The target is a bacterial YlxP-like protein.

Target sequence: MVIGVLQVRLAIFEAMSLKDKRRVTRSLKDRLARHNVSVAEIDDLDHRQATTLGLAMIANDARFVQGVLMKIVDEIRAYPHASLVDYEIEML

Starting nanobody, numbered sequentially along its chain: EVQLLESGGGEVQPGGSLRLSCAASGFTSSIVIMSWYRQAPGKQREWVSTIYSDGYAKYAESVKGRFTISRDNAKNTLYLQMSSLRAEDTAVYYCAAWAYLGGRYDGIYYWGQGTLVTVKP

In silico complex, binder last:
């Protein structure tokens, strides 16, 4: 059993309020849900222009999990309404 | 302190080209993200392009294929090469940078004053 964890830190440059930030965060989480991963906002919940998302995936092949998580990183980098500040992948 | 100064704006004919520059000064840590925004008269500010410190770039659909963002990390300078300019590209162009404030996720966008680009008929 392999568990992969991805933590991403995002800057949300367009947000002028927590409502704006949450709209962007929800939209991004909905897009990422298509990857058969668990996605949650795990830090910066009260920050108007930033958030931290945690993602987790369970499978039986470490290369497959890492490949999916890197594909997700690429999708987040390309997403126009938030900018990827940094990320970290950990295989448990 | 921290300053972003845009230059290179001006008047140009349709189909013409301009290169915008943004000089960043006063930053004590690495600038993670640099972006261009624009605001046409009577309109909301819109995102144009973003570049990360490793050179990965992304663009608004309206400028894809016509604009190229780049940065010189040694000079802390952001560029926007604009080609095939159209009347709808007329706007004040703003430089923005995101940098850490020296702690946790405690960064902020810094904004320049803007440089005007006018595409004349």
């Amino acid at each position: 059993m392999v568990i992969g964890v991805l933590q991403v830190r995002l800057a949300i440059f367009e947000a002028m309020s927590l409502k704006d930030k949450r709209r962007v965060t929800r939209s991004l989480k909905d897009r990422l849900a298509r990857h058969n991963v668990s996605v949650a906002e795990i830090d910066d919940l009260d920050h108007r222009q930033a958030t931290t998302l945690g993602l987790a995936m369970i499978a039986n092949d470490a290369r497959f999990v890492q490949g999916v998580l890197m594909k997700i990183v690429d999708e987040i980098r390309a997403y126009p309404h938030a900018s990827l500040v940094d990320y970290e992948i950990e295989m448990l | 302190e921290v300053q972003l100064l845009e230059s290179g704006g001006g008047e140009v004919q349709p189909g013409g080209s301009l290169r915008l520059s943004c000089a960043a000064s006063g930053f004590t840590s690495s600038i993670v993200i640099m972006s261009w925004y624009r605001q046409a008269p009577g309109k909301q500010r819109e995102w144009v392009s973003t570049i990360y410190s490793d050179g990965y770039a992304k663009y608004a659909e309206s400028v894809k294929g016509r604009f190229t963002i780049s940065r010189d990390n040694a000079k802390n300078t952001l560029y926007l090469q604009m080609s095939s300019l159209r009347a709808e590209d007329t706007a004040v162009y703003y430089c923005a940078a995101w940098a850490y404030l020296g702690g946790r996720y405690d960064g902020i966008y810094y904004w320049g004053q803007g440089t005007l680009v006018t595409v004349k008929p």

Nothing here is measured in an assay: all structures and effects on binding are a model's predictions.

## Mutant 1: V32 and Y52

What happens when the binder takes V32→F in CDR1 and Y52→F in CDR2? Predicted binding is weaker, so the starting design remains the incumbent. Its V32 rests against target V85, while Y52 lies along target S83 and L84 and hydrogen-bonds to the L84 backbone. Phenylalanine lacks the hydroxyl for that bond and may be too bulky at 32, but the mutant cannot be placed reliably enough to check either idea.

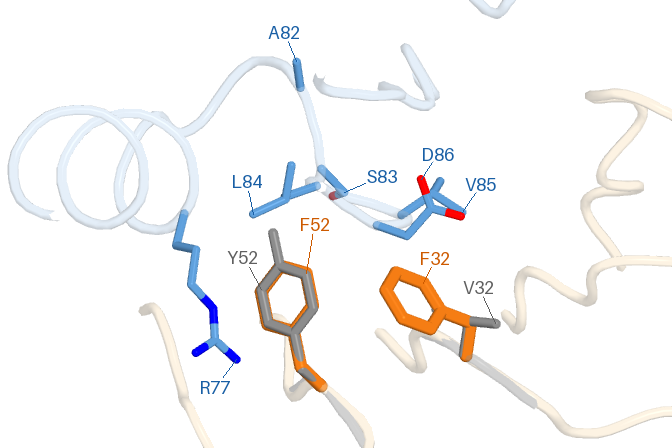
Y52→F and V32→F overlaid on the incumbent's pose near target S83, L84 and V85, with old side chains gray, new ones orange and target residues blue. In every panel, a dashed line is a polar contact in that particular model; the text counts only contacts that most of the models share.

## Mutant 2: I33 and K58

How about I33→Y in CDR1 with K58→D in CDR2? The pair makes predicted binding far weaker. In the incumbent, I33 touches target S83, and K58 hydrogen-bonds to the target backbone at R77, Y79 and A82. Backbone carbonyls suit lysine's positive tip and would probably repel aspartate. No trustworthy pose emerges, however, and the larger tyrosine could share the blame.

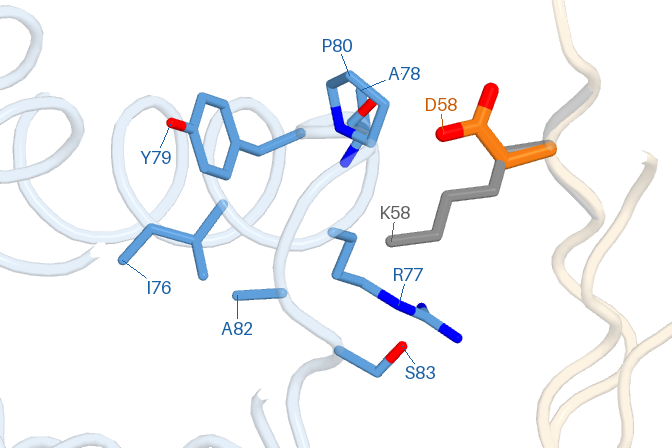
K58→D overlaid on the incumbent's pose beside target R77, Y79 and A82.

## Mutant 3: W98 and R104

What do W98→S and R104→Q, both in CDR3, do? Predicted binding is about the same, and the incumbent stays. W98's contacts with target A11 and V85 disappear, as do R104's salt bridge to target D43 and binder Y105's contact with target D44. Apparently these interactions contribute little on balance in the starting design.

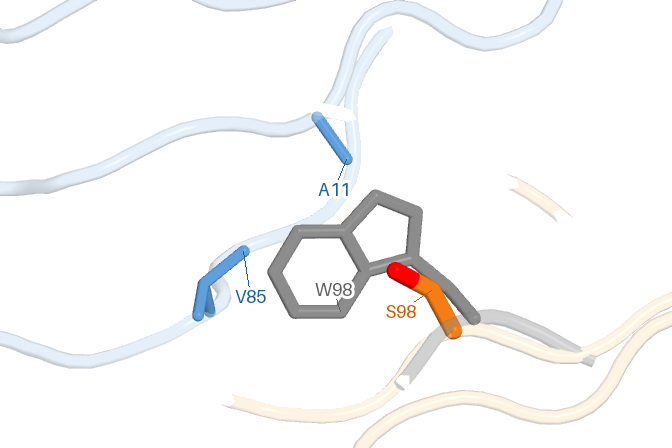
W98→S beside target A11 and V85.

## Mutant 4: W98 and Y105

And if CDR3 instead takes W98→Y and Y105→N? Predicted binding is stronger, and this mutant becomes the incumbent. Y98 keeps tryptophan's contacts with target A11 and V85 and adds F13. N105 only grazes target D44 and H47, where tyrosine leaned against D44. A better fit of Y98 to the hydrophobic patch is plausible, though the two mutations are not tested separately.

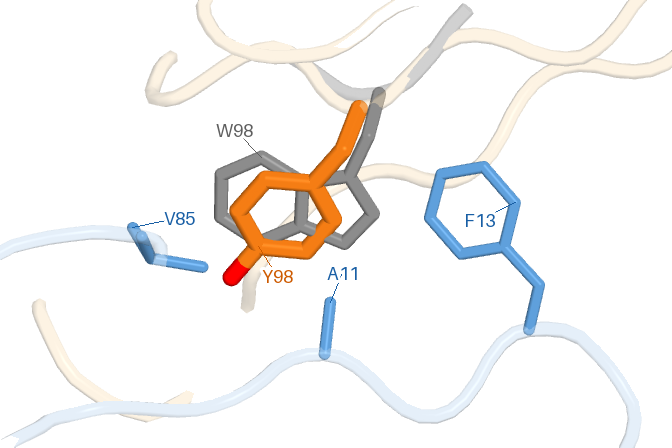
W98→Y among target A11, F13 and V85.

## Mutant 5: I33, N105 and Y109

Where does I33→V lead when joined by N105→W and Y109→F in CDR3? It leads to stronger predicted binding, and all three carry forward. W105 spreads its broad ring across target strand residues Q7, R9 and D86, and its backbone hydrogen-bonds to R9. V33 keeps target F13 and S83 but leaves V85. F109 keeps target A11, F13 and Q49, giving up a hydrogen bond to the Q49 backbone. The new tryptophan surface may outweigh these losses.

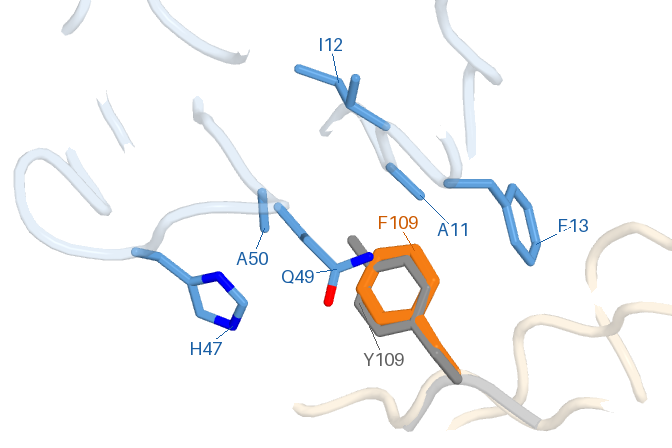
Y109→F near target A11, F13 and Q49.

## Mutant 6: S53 and I108

What comes of S53→D in CDR2 and I108→A in CDR3? Predicted binding becomes far stronger, giving a new incumbent. Neither position holds a steady contact with the target before or after, so direct contacts do not explain it. Elsewhere, binder Y98 gains a hydrogen bond to target R9, and binder Y100 now touches and hydrogen-bonds to target D86. One or both mutations may help the loops settle differently.

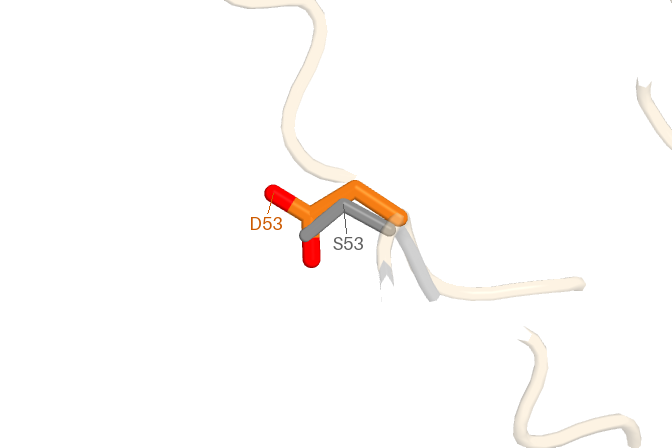
S53→D, with no target residue close enough to be drawn.

## Mutant 7: V33, Y56 and F109

How does the binder respond to V33→F, Y56→F and F109→W, one in each CDR? Its predicted binding is far weaker. F33 keeps target S83 but loses F13. W109 holds target A11 and F13 but loses H47, Q49 and A50. F56 meets target R77 and A78 just as tyrosine does, so suspicion falls mainly on the extra bulk at 33 and 109.

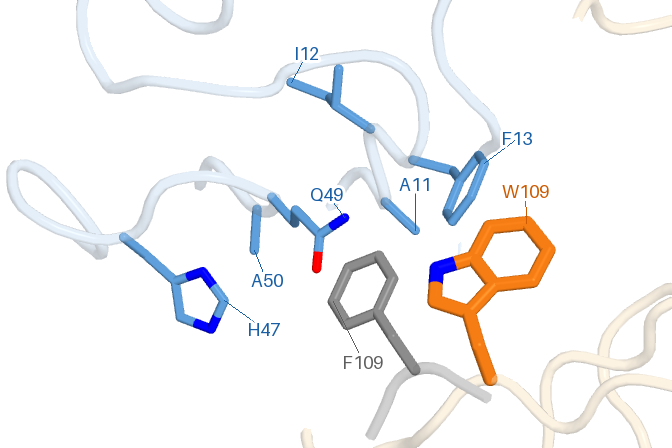
F109→W near target A11, F13, H47, Q49 and A50.

## Mutant 8: Y98 and Y100

What if CDR3 takes Y98→W together with Y100→L? Far weaker binding is predicted. W98 still covers target A11, F13 and V85, but the hydrogen bond to R9 is gone. Leucine's side chain cannot replace Y100's hydrogen bonds to target D86 and the V85 backbone, and it finds no lasting contact. Hydrophobic surface alone seems a poor substitute for these tyrosines.

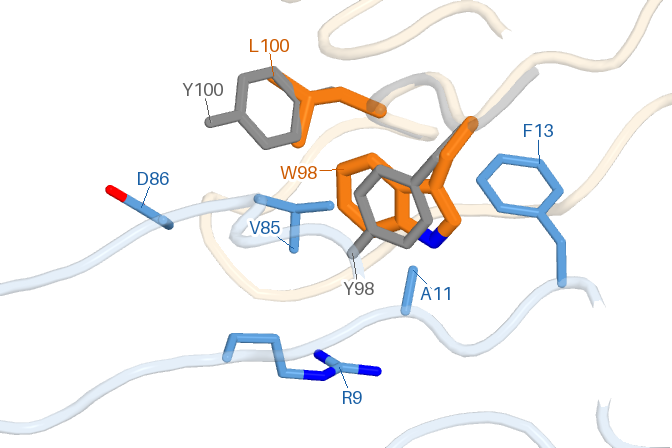
Y98→W and Y100→L with target R9, A11, F13, V85 and D86.

## Mutant 9: Y98 and D106

What is the effect of Y98→F and D106→N, two conservative CDR3 mutations? They leave predicted binding weaker. F98 retains target A11, F13 and V85 but has no hydroxyl to bond with R9. D106's faint contact with target R9 also vanishes, and binder Y100 lets go of target D86. Losing the hydroxyl, the negative charge near the arginine, or both may loosen this polar network.

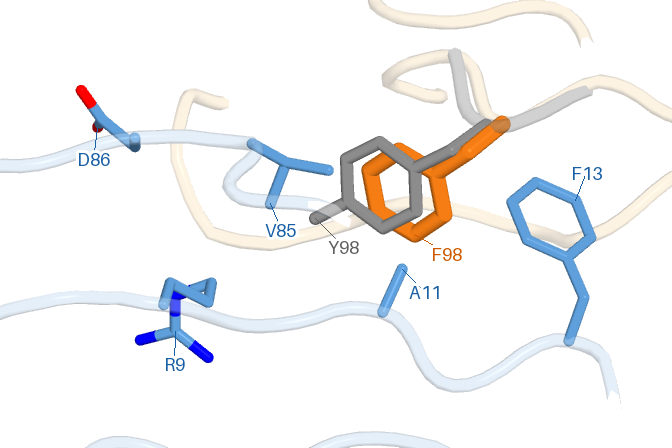
Y98→F with target R9, A11, F13, V85 and D86.

## Mutant 10: Y100 and W105

How does Y100→L fare alongside W105→F? Binding is predicted to be weaker. L100 again has no steady partner. The incumbent's W105 spans target Q7, V8, R9, D86 and Y87, whereas F105 reaches only R9, with a backbone hydrogen bond there in place of one to D86. The smaller ring seems unable to bridge the two strands, though its cost cannot be separated from leucine's.

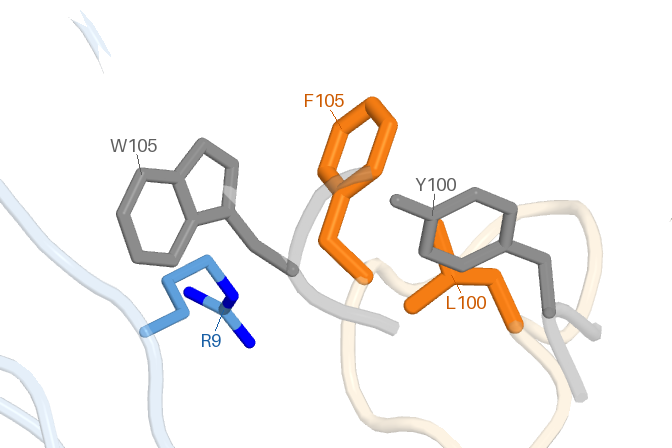
W105→F and Y100→L near target R9, with the incumbent overlaid on the mutant's pose.

## Mutant 11: K58, A97 and Y100

What follows from K58→P in CDR2 with A97→L and Y100→V in CDR3? Predicted binding is much weaker, and the pose shifts. Proline has no amine to reproduce lysine's bonds to the target backbone and only brushes target R77 and A78. V100 loses the bonds to target V85 and D86, while L97, like alanine, hardly reaches target F13. Removing two polar anchors at once is the likely cause.

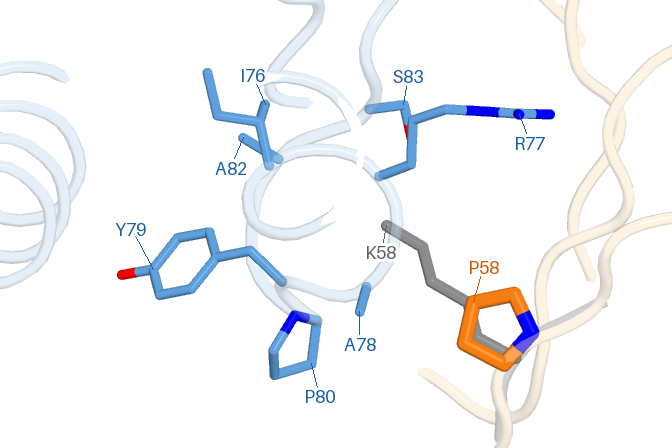
K58→P beside target R77, A78, Y79 and A82.

## Mutant 12: Y52 and W105

Which way do Y52→M and W105→D move the design? They move it toward far weaker predicted binding. M52 touches only target S83, giving up R77, L84 and the bond to the L84 backbone. Aspartate could in principle pair with target R9, but D105 scarcely meets it. A complementary charge appears not to replace a large ring lying across the strands.

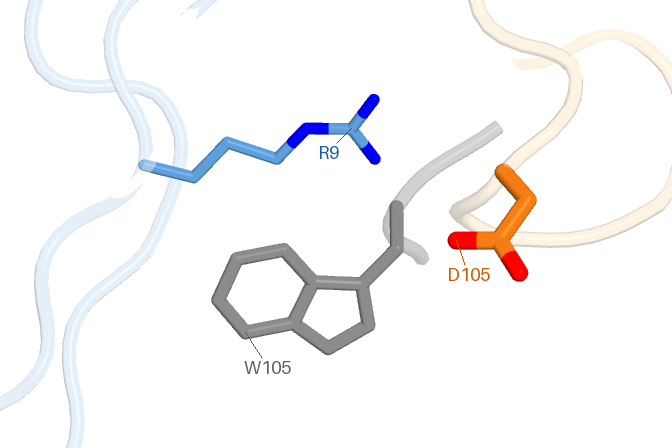
W105→D near target R9, with the incumbent overlaid on the mutant's pose.

## Mutant 13: Y98 and W105

What about two glutamines in CDR3, Y98→Q and W105→Q? Predicted binding is far weaker, with the nanobody in a different pose. Q98 keeps target F13 and hydrogen-bonds to S83, but loses R9, A11 and V85. Q105 leaves the strands for target loop residue P80. Glutamine can form hydrogen bonds but lacks the broad aromatic faces that probably help hold the incumbent's orientation.

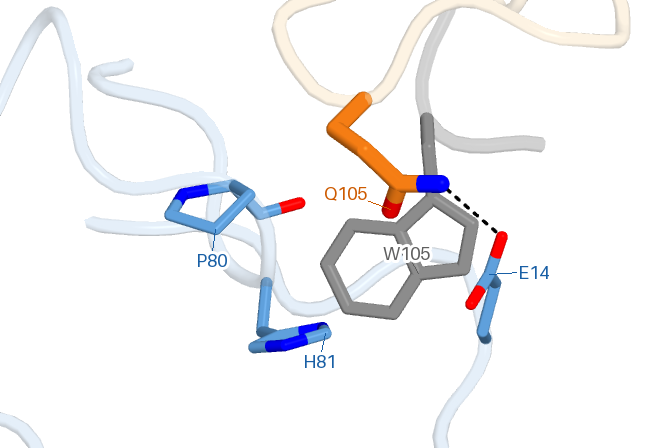
W105→Q near target E14, P80 and H81, with the incumbent overlaid on the mutant's pose.

## Mutant 14: Y52, R104 and W105

How do Y52→L, R104→E and W105→G play out together? The result is much weaker predicted binding. L52 only skims target R77 and L84. The incumbent's R104 forms a salt bridge with target D86 and bonds to the Y87 backbone; E104 does neither, and its charge may repel D86. G105 makes just a backbone hydrogen bond to target R9. Any of these losses could contribute.

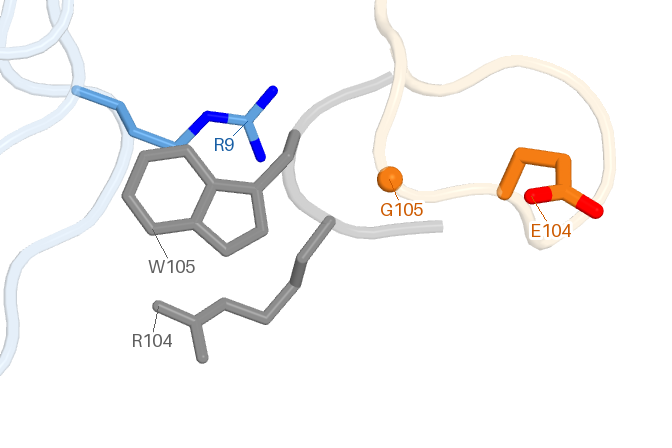
W105→G and R104→E near target R9, with the incumbent overlaid on the mutant's pose.

## Mutant 15: S35 and K58

What happens with S35→Y in CDR1 and K58→R in CDR2? Predicted binding comes out far weaker. Y35 settles against target F13 and hydrogen-bonds to S83, but binder V33 and Y98 lose F13, suggesting crowding. R58 keeps the positive charge and the contact with target A78, yet makes none of lysine's backbone bonds. That site seems to depend on shape as well as charge.

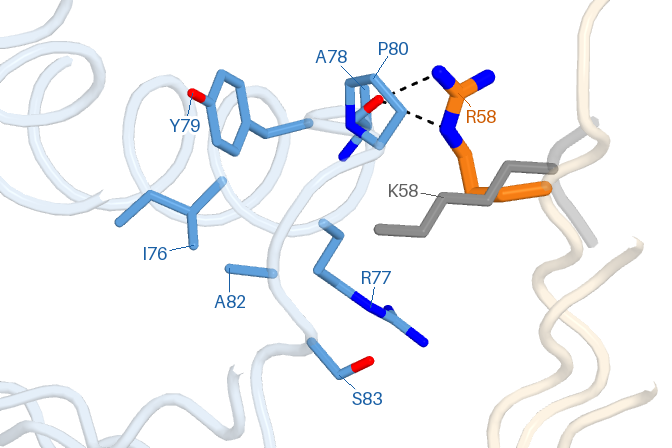
K58→R beside target R77, A78, Y79 and A82.

## Mutant 16: Y52 and Y98

And when Y52→M is paired with Y98→N? Binding is predicted to be far weaker, and the model finds no dependable pose. The incumbent's Y52 bonds to the target L84 backbone, and its Y98 links target R9 to the hydrophobic patch around F13. Removing both rings plausibly weakens CDR2 and CDR3 together, but the new contacts are unknown.

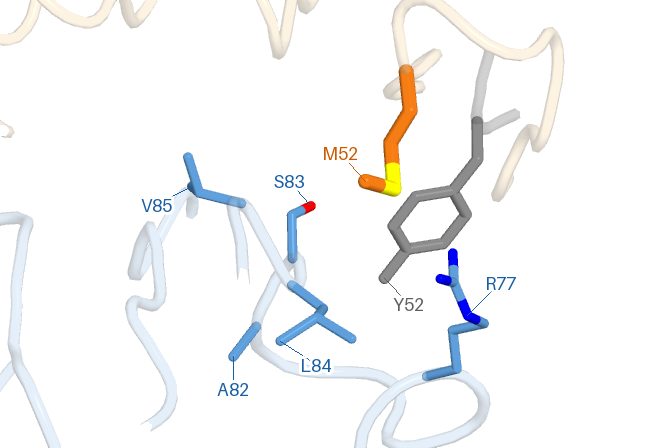
Y52→M near target R77, S83 and L84.

## Mutant 17: Y56, Y98 and F109

What do Y56→A, Y98→R and F109→G bring? They bring far weaker predicted binding, with the placement again uncertain. Alanine removes the ring lying against target R77 and A78, and glycine removes the one between target F13 and the H47, Q49 and A50 group. Arginine would put a positive charge near target R9. Without a reliable pose, these remain possible explanations.

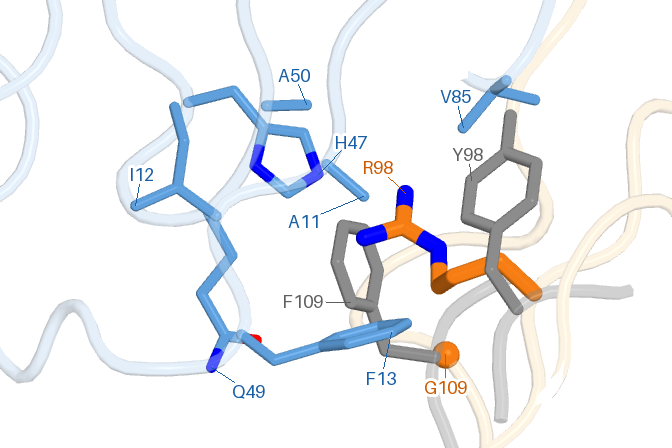
Y98→R and F109→G near target A11, F13, Q49 and V85.

## Mutant 18: A96 and W105

How does CDR3 take A96→V and W105→R? Predicted binding is weaker, so the incumbent stays. V96 touches target F13 as alanine does, but R105 makes only glancing contact with target R9 and T52, and binder Y100 loses target D86. A new hydrogen bond from binder Y37 to target E14 does not compensate. The missing ring, perhaps with repulsion from target R9, is the likelier cause.

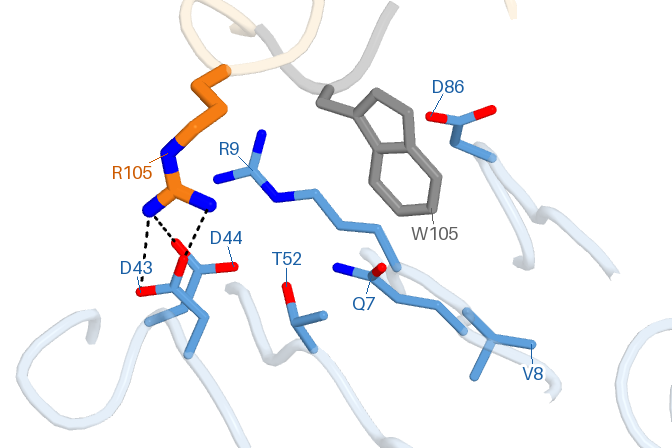
W105→R near target Q7, R9, T52 and D86.

## What the predictions favor

The best design overall is mutant 6, with far stronger predicted binding than the start. It carries I33→V, S53→D, W98→Y, Y105→W (by way of asparagine), I108→A and Y109→F.

Its sequence: EVQLLESGGGEVQPGGSLRLSCAASGFTSSIVVMSWYRQAPGKQREWVSTIYDDGYAKYAESVKGRFTISRDNAKNTLYLQMSSLRAEDTAVYYCAAYAYLGGRWDGAFYWGQGTLVTVKP

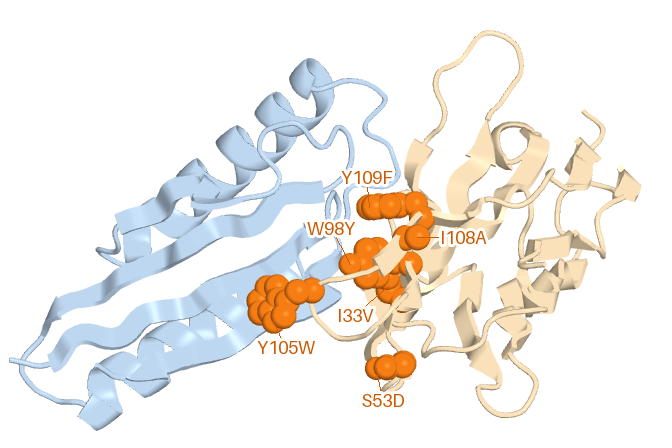
The whole final complex, with the target pale blue, the binder pale orange and side chains that differ from the start as orange spheres.

The predictions favor an aromatic CDR3 that also makes hydrogen bonds. Y98 covers target A11, F13 and V85 while bonding to R9, Y100 and R104 engage target D86, and W105 spans two target strands. Around target F13, they favor compact binder residues at 33 and 35 and phenylalanine at 109. D53 and A108 are favored as a pair, although neither steadily touches the target.

In CDR2, they favor side chains that bond to the target's backbone: tyrosine at 52 for L84, and lysine at 58 for R77, Y79 and A82. Binder D54 and Y56 add a salt bridge and a ring against target R77.

Because every mutant combines mutations, these preferences are inferences. With that caution, the predictions argue against removing the tyrosine hydroxyls at 52, 98 and 100, replacing W105 with a smaller or charged residue, crowding target F13, or exchanging K58 even for arginine.